User: What is the target?

Model: It is a CBS domain sequence from Euzebya, annotated as inosine-5'-monophosphate dehydrogenase. Nothing here is measured: a model predicts every structure and every effect on binding.

User: Where does the binder sit? Here are the sequences.

Target: MQVQYFMTPDPKVVSPDETVDAAWDRMASIQAHHLPVVEDGVLIGIISDRDLRDDLDGLVRDVMTREPITVRPEDGLIEAGKVLLSNQINAVPVVDGNGILVGVLTTTNCLIAMIQLNHELELARS

Starting binder, an 87-residue minibinder: MSKEEIVEEFKKIVREFRDYLRENLDLEDEDVRQAYKFIEELIKSDEVDFNDIVRASFYAGMLATYGSEKVFEFFNELLRLAREFAQ

This is the structural model for those sequences.
């Protein structure tokens, strides 16, 4: 089980130069609680709905989390899930060896992976 | 089941899971210790959301690969609750 097979590919993103209000609208339109912040395809931050409480007229660059924790598409799904758990976050960006954003691994993606693991373990028991 | 009923059943299951981990698995194992620590913090919390149920299911699934039938039963129950909560 690898991250790339369970992640959300081609995630919606936001530019650091967009307003917090525009980012909030984008999250609402796709029912997301977070957006990766990218510049020229390179991941530079992450913003969540918790970051949006204070200033809707500000810029994403001013409220985003810089140097976010990331995983790689070829990482093992269980090891990447531990990254979510140990850092108490609900989503982790997936970046390639050049820092290019290729996906997001979410708590919901991990649930789908656990359903598959459960089926595999059930078969192995009999 | 209502969301409230799911949370009540979840709390019952995670208390049993905590007790099982402490009594039957090696807390010096890093994965067992991290699962135990998470479950202990969860039991103390007044609020349980969908992500908590998913996280508990993840720990149970990871530890179910150790081969314990009882951990596999916890994994089944927690996944069932996560699926019901997602609806």
């Amino acid at each position: 089980m690898q991250v790339q097979y369970f992640m959300t590919p081609d995630p919606k993103v936001v530019s650091p130069d967009e307003t917090v209000d525009a980012a909030w609208d984008r999250m609402a339109s796709i029912q997301a609680h977070h957006l990766p912040v990218v510049e020229d395809g390179v991941l530079i931050g992450i913003i969540s709905d918790r970051d949006l409480r204070d200033d809707l007229d500000g810029l994403v660059r001013d409220v985003m989390t810089r140097e976010p924790i990331t995983v790689r598409p070829e990482d093992g799904l269980i090891e990447a899930g531990k990254v979510l758990l140990s850092n108490q976050i609900n989503a982790v960006p997936v970046v390639d060896g050049n820092g290019i954003l290729v996906g997001v691994l979410t708590t919901t993606n991990c649930l789908i992976a656990m359903i598959q693991l459960n089926h595999e373990l059930e078969l192995a028991r009999s | 089941m209502s969301k409230e009923e799911i949370v009540e059943e979840f709390k019952k299951i995670v208390r049993e899971f905590r007790d099982y981990l402490r009594e039957n698995l090696d807390l010096e194992d890093e994965d067992v210790r991290q699962a135990y620590k998470f479950i202990e913090e969860l039991i103390k919390s007044d609020e349980v959301d969908f992500n908590d149920i998913v996280r508990a299911s993840f720990y149970a699934g990871m530890l179910a690969t150790y081969g314990s039938e009882k951990v596999f039963e916890f994994f089944n129950e927690l996944l069932r609750l996560a699926r019901e909560f997602a609806q």

Model: Mainly through its third and fourth helices, it covers the target's helical surface spanning Ile78 to Leu85 and Thr107 to Arg125, plus a loop around Asn90. Each step edits the parent sequence, the best design so far.

User: Should tyrosine in place of Phe58, with aspartate in place of Phe72, be avoided?

Model: Yes, predicted binding drops sharply, and no reliable pose emerges. In the parent, Phe58 nestles among the target's Ile78, Gly81, Leu85, Cys110 and Met114, while Phe72 lies against its Leu121, Glu122 and Arg125. A buried hydroxyl or a charge near Glu122 could each be costly.

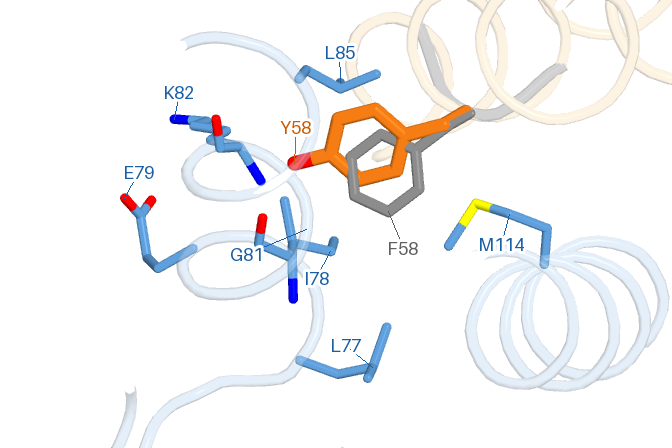
Tyrosine in place of Phe58, overlaid on the parent's pose near Gly81, Leu85 and Met114, with the old side chain gray, the new orange and target residues blue. Throughout, dashed lines are the polar contacts of just the one model drawn; the text follows the consensus of the predictions, so the two can differ.

User: Would you expect leucine in place of both Phe50 and Phe58 to destabilise the complex?

Model: Yes, it is likely destabilised. Position 50 loses its hold on the target's Leu111, and Leu58 keeps only Leu85 and Cys110 as partners. The binder's Phe75 also slips off the target's Leu117 and Leu121. New contacts elsewhere apparently don't compensate, though neither edit can be singled out.

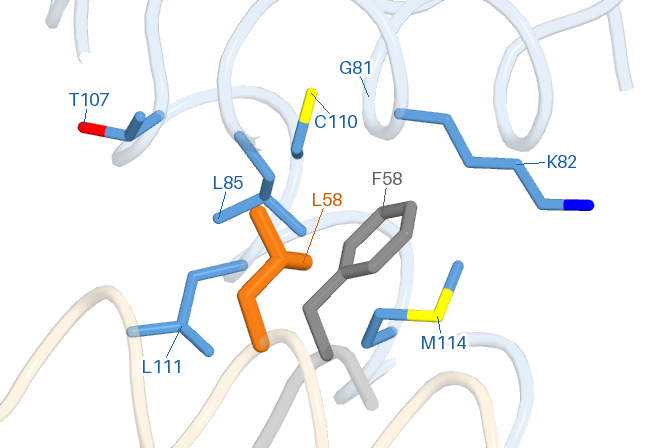
Leucine in place of Phe58, with the target's Leu85, Cys110 and Met114.

User: Would leucine in place of Val54 be a step backward?

Model: Yes, predicted binding worsens greatly. Leucine still meets the target's Thr107 and Leu111, but the binder's Phe50 loses Leu111, and its Asn51 trades packing against Thr107 for a hydrogen bond. Leucine branches farther from the backbone than valine, which may crowd these neighbours.

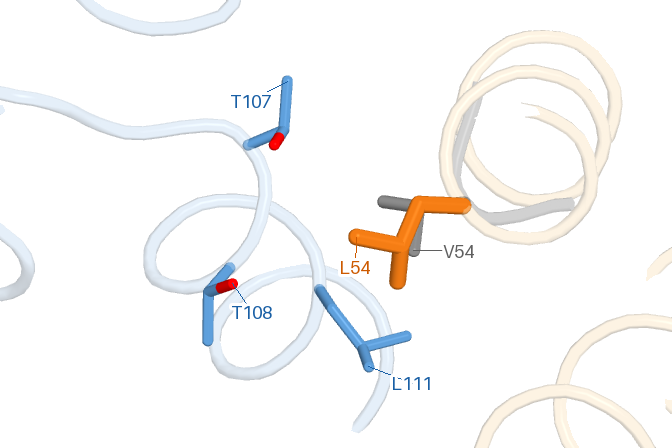
Leucine in place of Val54, beside the target's Thr107 and Leu111.

User: Is it best to avoid isoleucine in place of Phe50, lysine in place of Asn51 and isoleucine in place of Ala64?

Model: Together, yes: predicted binding falls steeply, leaving no dependable pose. The original residues respectively touch the target's Leu111, touch Thr107 and graze Leu121. Reshaping both ends of this patch may spoil the fit, but the culprit is unclear.

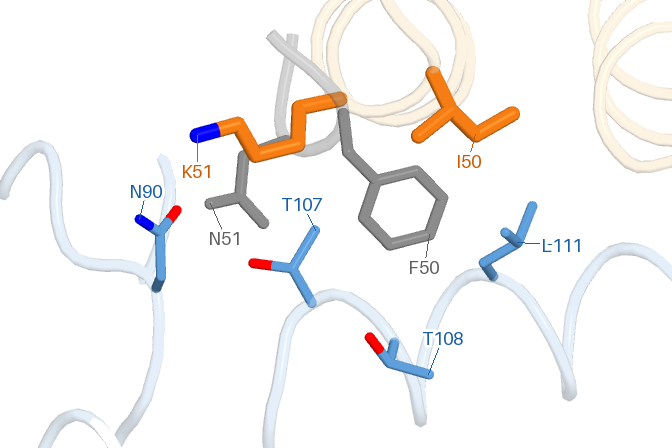
Lysine in place of Asn51 and isoleucine in place of Phe50, near the target's Thr107 and Leu111.

User: Would threonine in place of Asn51 and leucine in place of Glu69 destabilise the complex?

Model: Yes, the model expects a less stable complex. Asn51 rests against the target's Thr107, whereas threonine only brushes it and Asn90. Leucine, being uncharged, cannot keep Glu69's salt bridge to the target's Arg125. Either loss could matter.

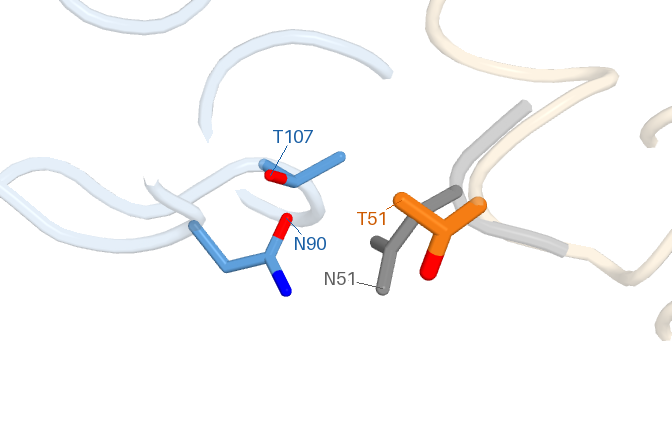
Threonine in place of Asn51, by the target's Asn90 and Thr107.

User: Are isoleucine in place of Phe75 and arginine in place of Asn76 a step backward?

Model: Yes, a large one in the prediction, with no credible pose. Phe75 spans the target's Met114, Leu117, Asn118 and Leu121, and Asn76 hydrogen-bonds to Asn118. Isoleucine probably covers less of that surface, and arginine may be too long for the bond.

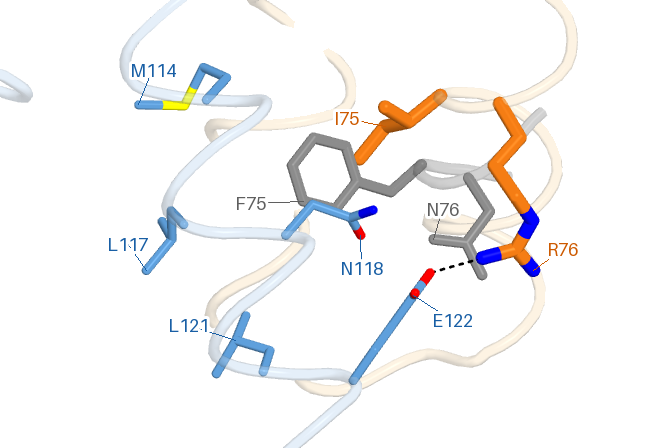
Isoleucine in place of Phe75 and arginine in place of Asn76, near the target's Met114, Asn118 and Leu121.

User: Should glycine in place of Glu69, with glutamate in place of Arg83, be avoided?

Model: Yes, computed binding drops. Glu83 still reaches the target's Ile115, but the salt bridge from position 69 to the target's Arg125 disappears again. That shared loss suggests the bridge helps, although glycine can also weaken a helix and neither step isolates position 69.

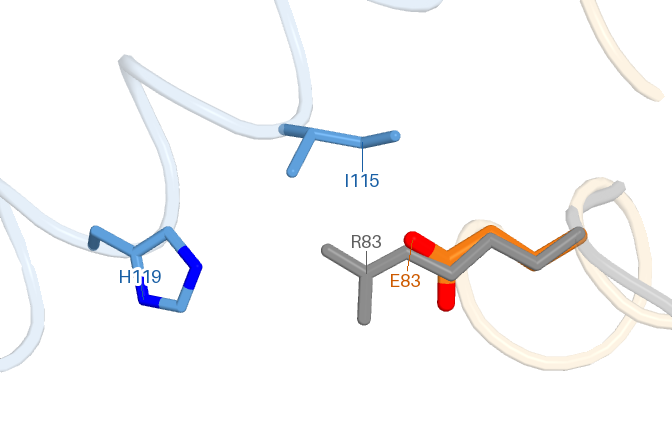
Glutamate in place of Arg83, beside the target's Ile115 and His119.

User: Would you expect glutamate in place of Phe58 to unsettle the complex?

Model: Yes, it is predicted to be severely destabilised, with no trustworthy pose. The ring fills a largely nonpolar hollow around the target's Leu85, Cys110 and Met114. Burying a charge there probably costs favourable contact with water and returns little.

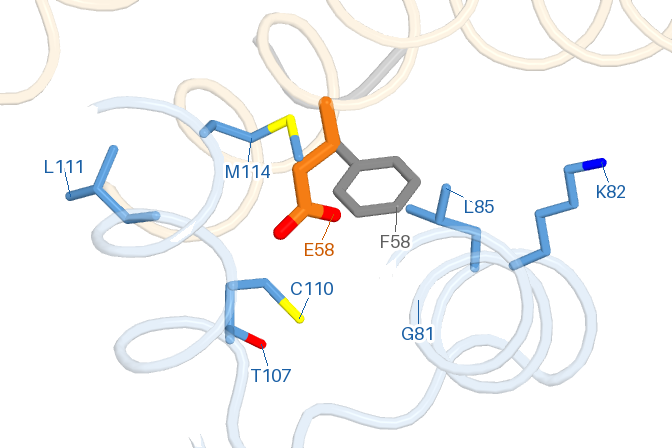
Glutamate in place of Phe58, overlaid on the parent's pose by the target's Leu85, Cys110 and Met114.

User: Would glycine in place of Phe75 set the binder back?

Model: Yes, modelled binding is far worse, and the binder's placement becomes uncertain. Glycine removes the whole side chain covering the target's Met114, Leu117, Asn118 and Leu121, likely leaving a gap and loosening the binder's helix.

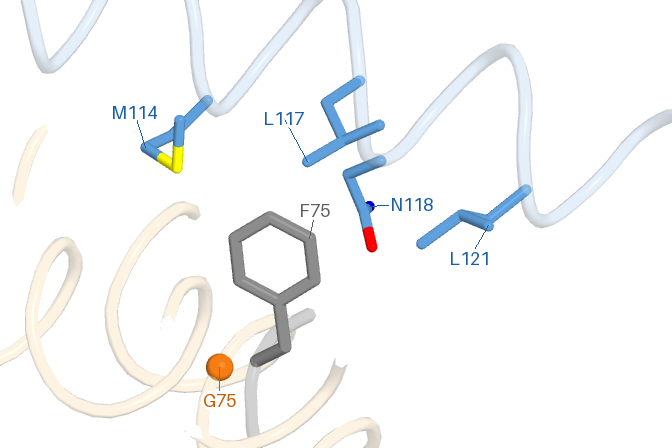
Glycine in place of Phe75, facing the target's Met114, Leu117, Asn118 and Leu121.

User: Should leucine in place of Asn51, with glutamine in place of Phe58, be avoided?

Model: Yes, predicted binding drops heavily. The binder adopts another pose, where Leu51 has no consistent partner and Gln58 hydrogen-bonds to the backbone of the target's Gln4 and touches Met7 and Pro9. The original hollow may reject a polar group even when it is uncharged.

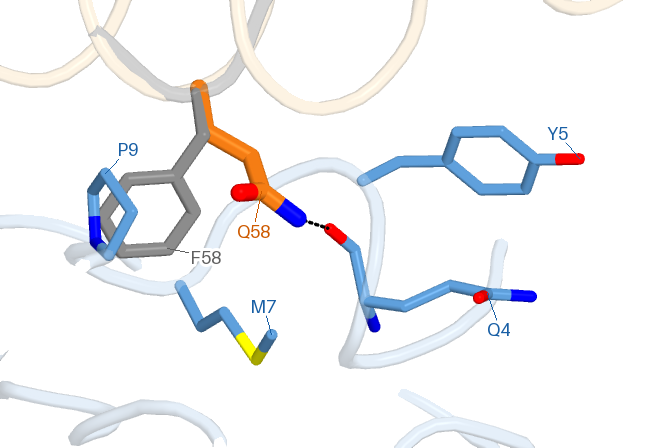
Glutamine in place of Phe58, with the old binder overlaid on the new pose near the target's Gln4, Met7 and Pro9.

User: Would threonine in place of Asn51, valine in place of Arg55 and methionine in place of Leu79 destabilise the complex?

Model: Yes, greatly, according to the model, which finds no convincing pose. Arg55 hydrogen-bonds to the target's Asn90 and the backbone of Ile89, which valine's side chain cannot do. Asn51's contact with the target's Thr107 and Leu79's with Met114, Ile115 and Asn118 are also at stake, so the cause is unresolved.

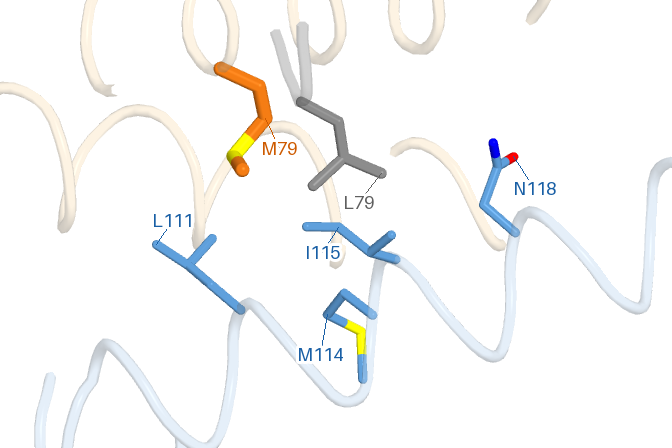
Methionine in place of Leu79, near the target's Met114, Ile115 and Asn118.

User: Would tryptophan in place of Phe75 be a step backward?

Model: No, in the prediction it is more like standing still, so the parent sequence stays. The larger ring keeps the same partners. The binder's Asn51 and Asn76 gain hydrogen bonds to the target's Thr107 and Glu122, while its Thr65 and Leu79 lose the target's Leu117 and Met114. These shifts may roughly cancel.

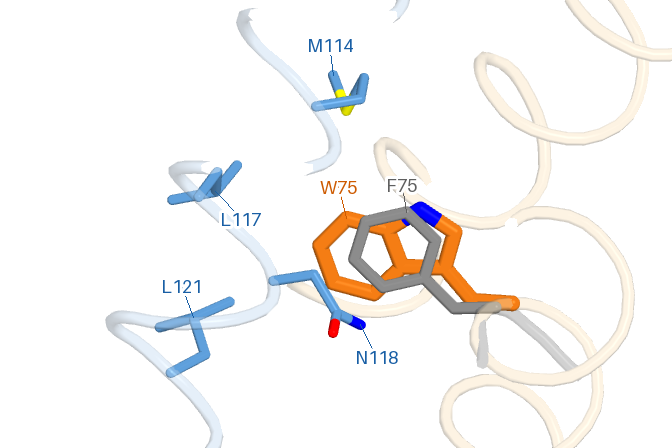
Tryptophan in place of Phe75, against the target's Met114, Leu117, Asn118 and Leu121.

User: Should one avoid glutamine in place of Arg55, leucine in place of Phe58 and methionine in place of Phe75?

Model: As a set, yes: predicted binding plunges and no pose is well supported. Arg55's reach to the target's loop and both rings flanking the target's Met114 change at once. The combination may be too much, which says little about each edit alone.

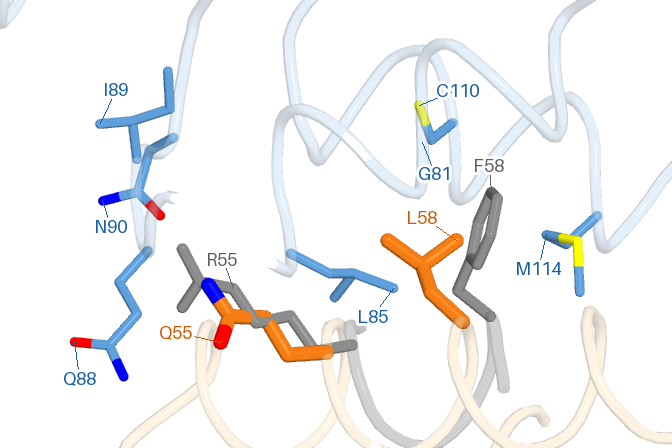
Leucine in place of Phe58 and glutamine in place of Arg55, near the target's Leu85, Asn90 and Met114.

User: Would you expect isoleucine in place of Phe72 to destabilise the complex?

Model: Yes, it is likely less stable. Isoleucine keeps the target's Arg125 but loses Leu121 and Glu122, despite a new hydrogen bond from the binder's Asn76 to Glu122. A broad ring seems better able to span that surface.

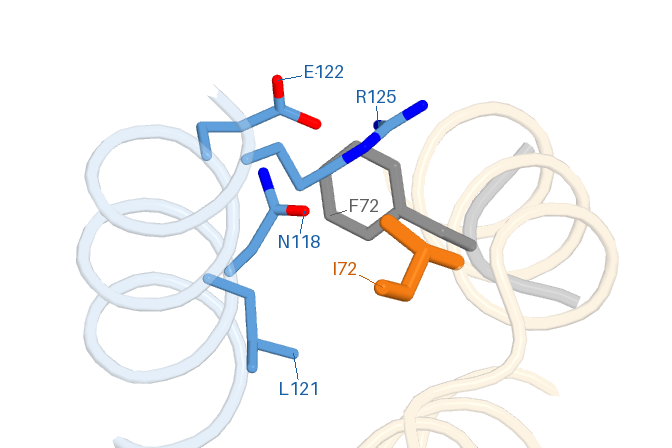
Isoleucine in place of Phe72, by the target's Leu121, Glu122 and Arg125.

User: Would isoleucine in place of Met62 be a step backward?

Model: No, it is a predicted step forward and enters the parent sequence. Isoleucine meets the same target residues, Ile78 and Lys82, and the binder's Asn51 gains contact with the target's Asn90. The contacts hardly explain the gain; perhaps a less flexible side chain loses less freedom on binding.

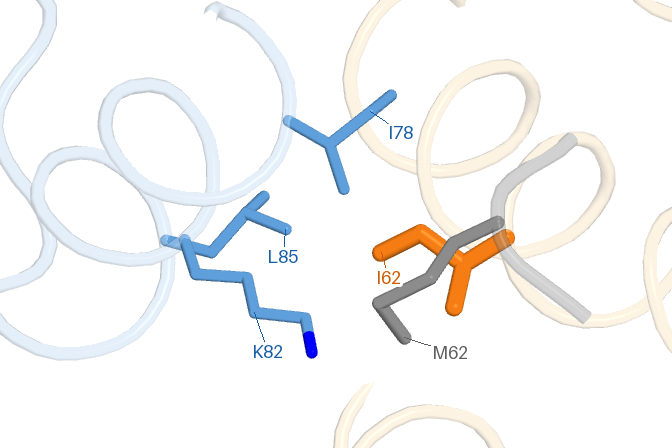
Isoleucine in place of Met62, beside the target's Ile78 and Lys82.

User: Should isoleucine in place of Val54, with asparagine in place of Ser57, be avoided?

Model: No, the pair boosts predicted binding, and both are carried forward. Ile54 keeps the target's Thr107 and Leu111, while Asn57 skims Leu111 and Met114, where serine has no lasting contact. Unlike leucine, isoleucine retains valine's branch near the backbone and may add bulk without crowding, though the credit cannot be divided.

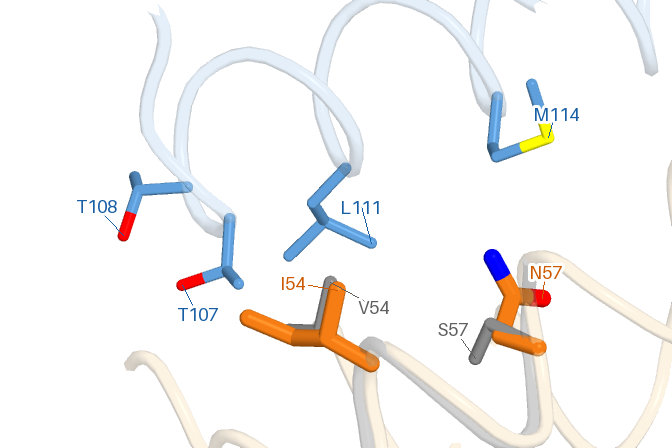
Isoleucine in place of Val54 and asparagine in place of Ser57, near the target's Thr107, Leu111 and Met114.

User: Would lysine in place of Arg55, and leucine in place of both Phe58 and Arg83, destabilise the complex?

Model: No, it is likely stabilised, and all three join the parent sequence. Lys55 preserves the hydrogen bonds to the target's Ile89 backbone and Asn90 and adds contact with Thr107. Leu83 touches the target's Leu111 as well as Ile115. Leu58 gives up the target's Leu77 and Ile78 but holds Gly81, Leu85, Cys110 and Met114. Its earlier poor results come with different accompanying edits, so its fit may depend on context.

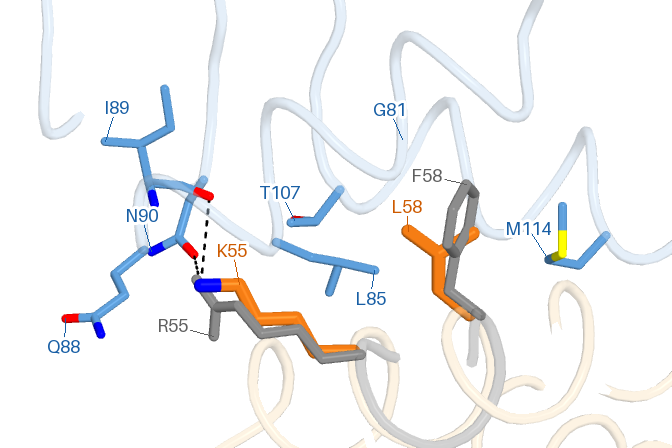
Leucine in place of Phe58 and lysine in place of Arg55, by the target's Leu85, Ile89, Asn90 and Met114.

User: Would glycine in place of Asn51, serine in place of Ala64 and tyrosine in place of Phe75 set the binder back?

Model: Yes, predicted binding worsens greatly. Gly51 loses the target's Asn90 and a hydrogen bond to Thr107, while Ser64, like alanine, only grazes Leu121. Tyr75 hydrogen-bonds to the target's backbone at Met114 and Asn118 but loses Leu117, and the binder's Lys55 lets go of the target's Ile89. The new bonds apparently don't repay these losses.

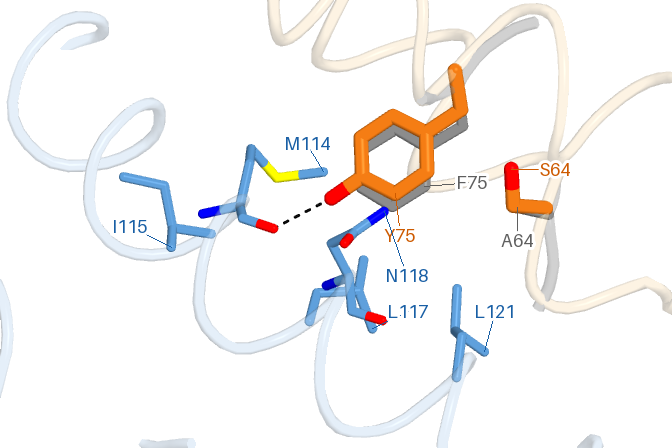
Tyrosine in place of Phe75 and serine in place of Ala64, near the target's Met114, Leu117, Asn118 and Leu121.

User: Which design comes out best overall?

Model: The one carrying Ile54, Lys55, Asn57, Leu58, Ile62 and Leu83. It is predicted to bind far better than the starting binder, with a confidently modelled interface.

Its sequence: MSKEEIVEEFKKIVREFRDYLRENLDLEDEDVRQAYKFIEELIKSDEVDFNDIIKANLYAGILATYGSEKVFEFFNELLRLALEFAQ

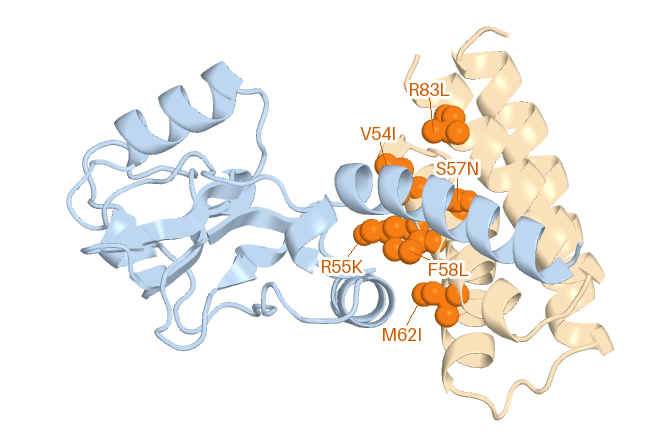
The whole final complex, with the target pale blue, the binder pale orange and side chains that differ from the start as orange spheres.

User: What does this target want from a binder?

Model: The predictions favor a nonpolar centre. Binder position 58 suits phenylalanine or, in the right context, leucine in the hollow by the target's Leu85 and Met114. Position 75 suits phenylalanine or tryptophan, 72 phenylalanine and 62 isoleucine. Position 54 takes valine or isoleucine, and the best design surrounds the target's Leu111 and Ile115 with Phe50, Leu79 and Leu83.

At the edges, they favor a long, positive hydrogen-bond donor at 55 for the target's loop, asparagine at 51 and 76, and glutamate at 69 opposite the target's Arg125, although these preferences rest on combined edits. The best design also keeps Asp31's salt bridge to the target's Lys82, which no step tests.

The predictions argue against charged or polar groups at 58, leucine at 54, shrinking the rings at 72 and 75, and trading nonpolar packing for extra hydrogen bonds.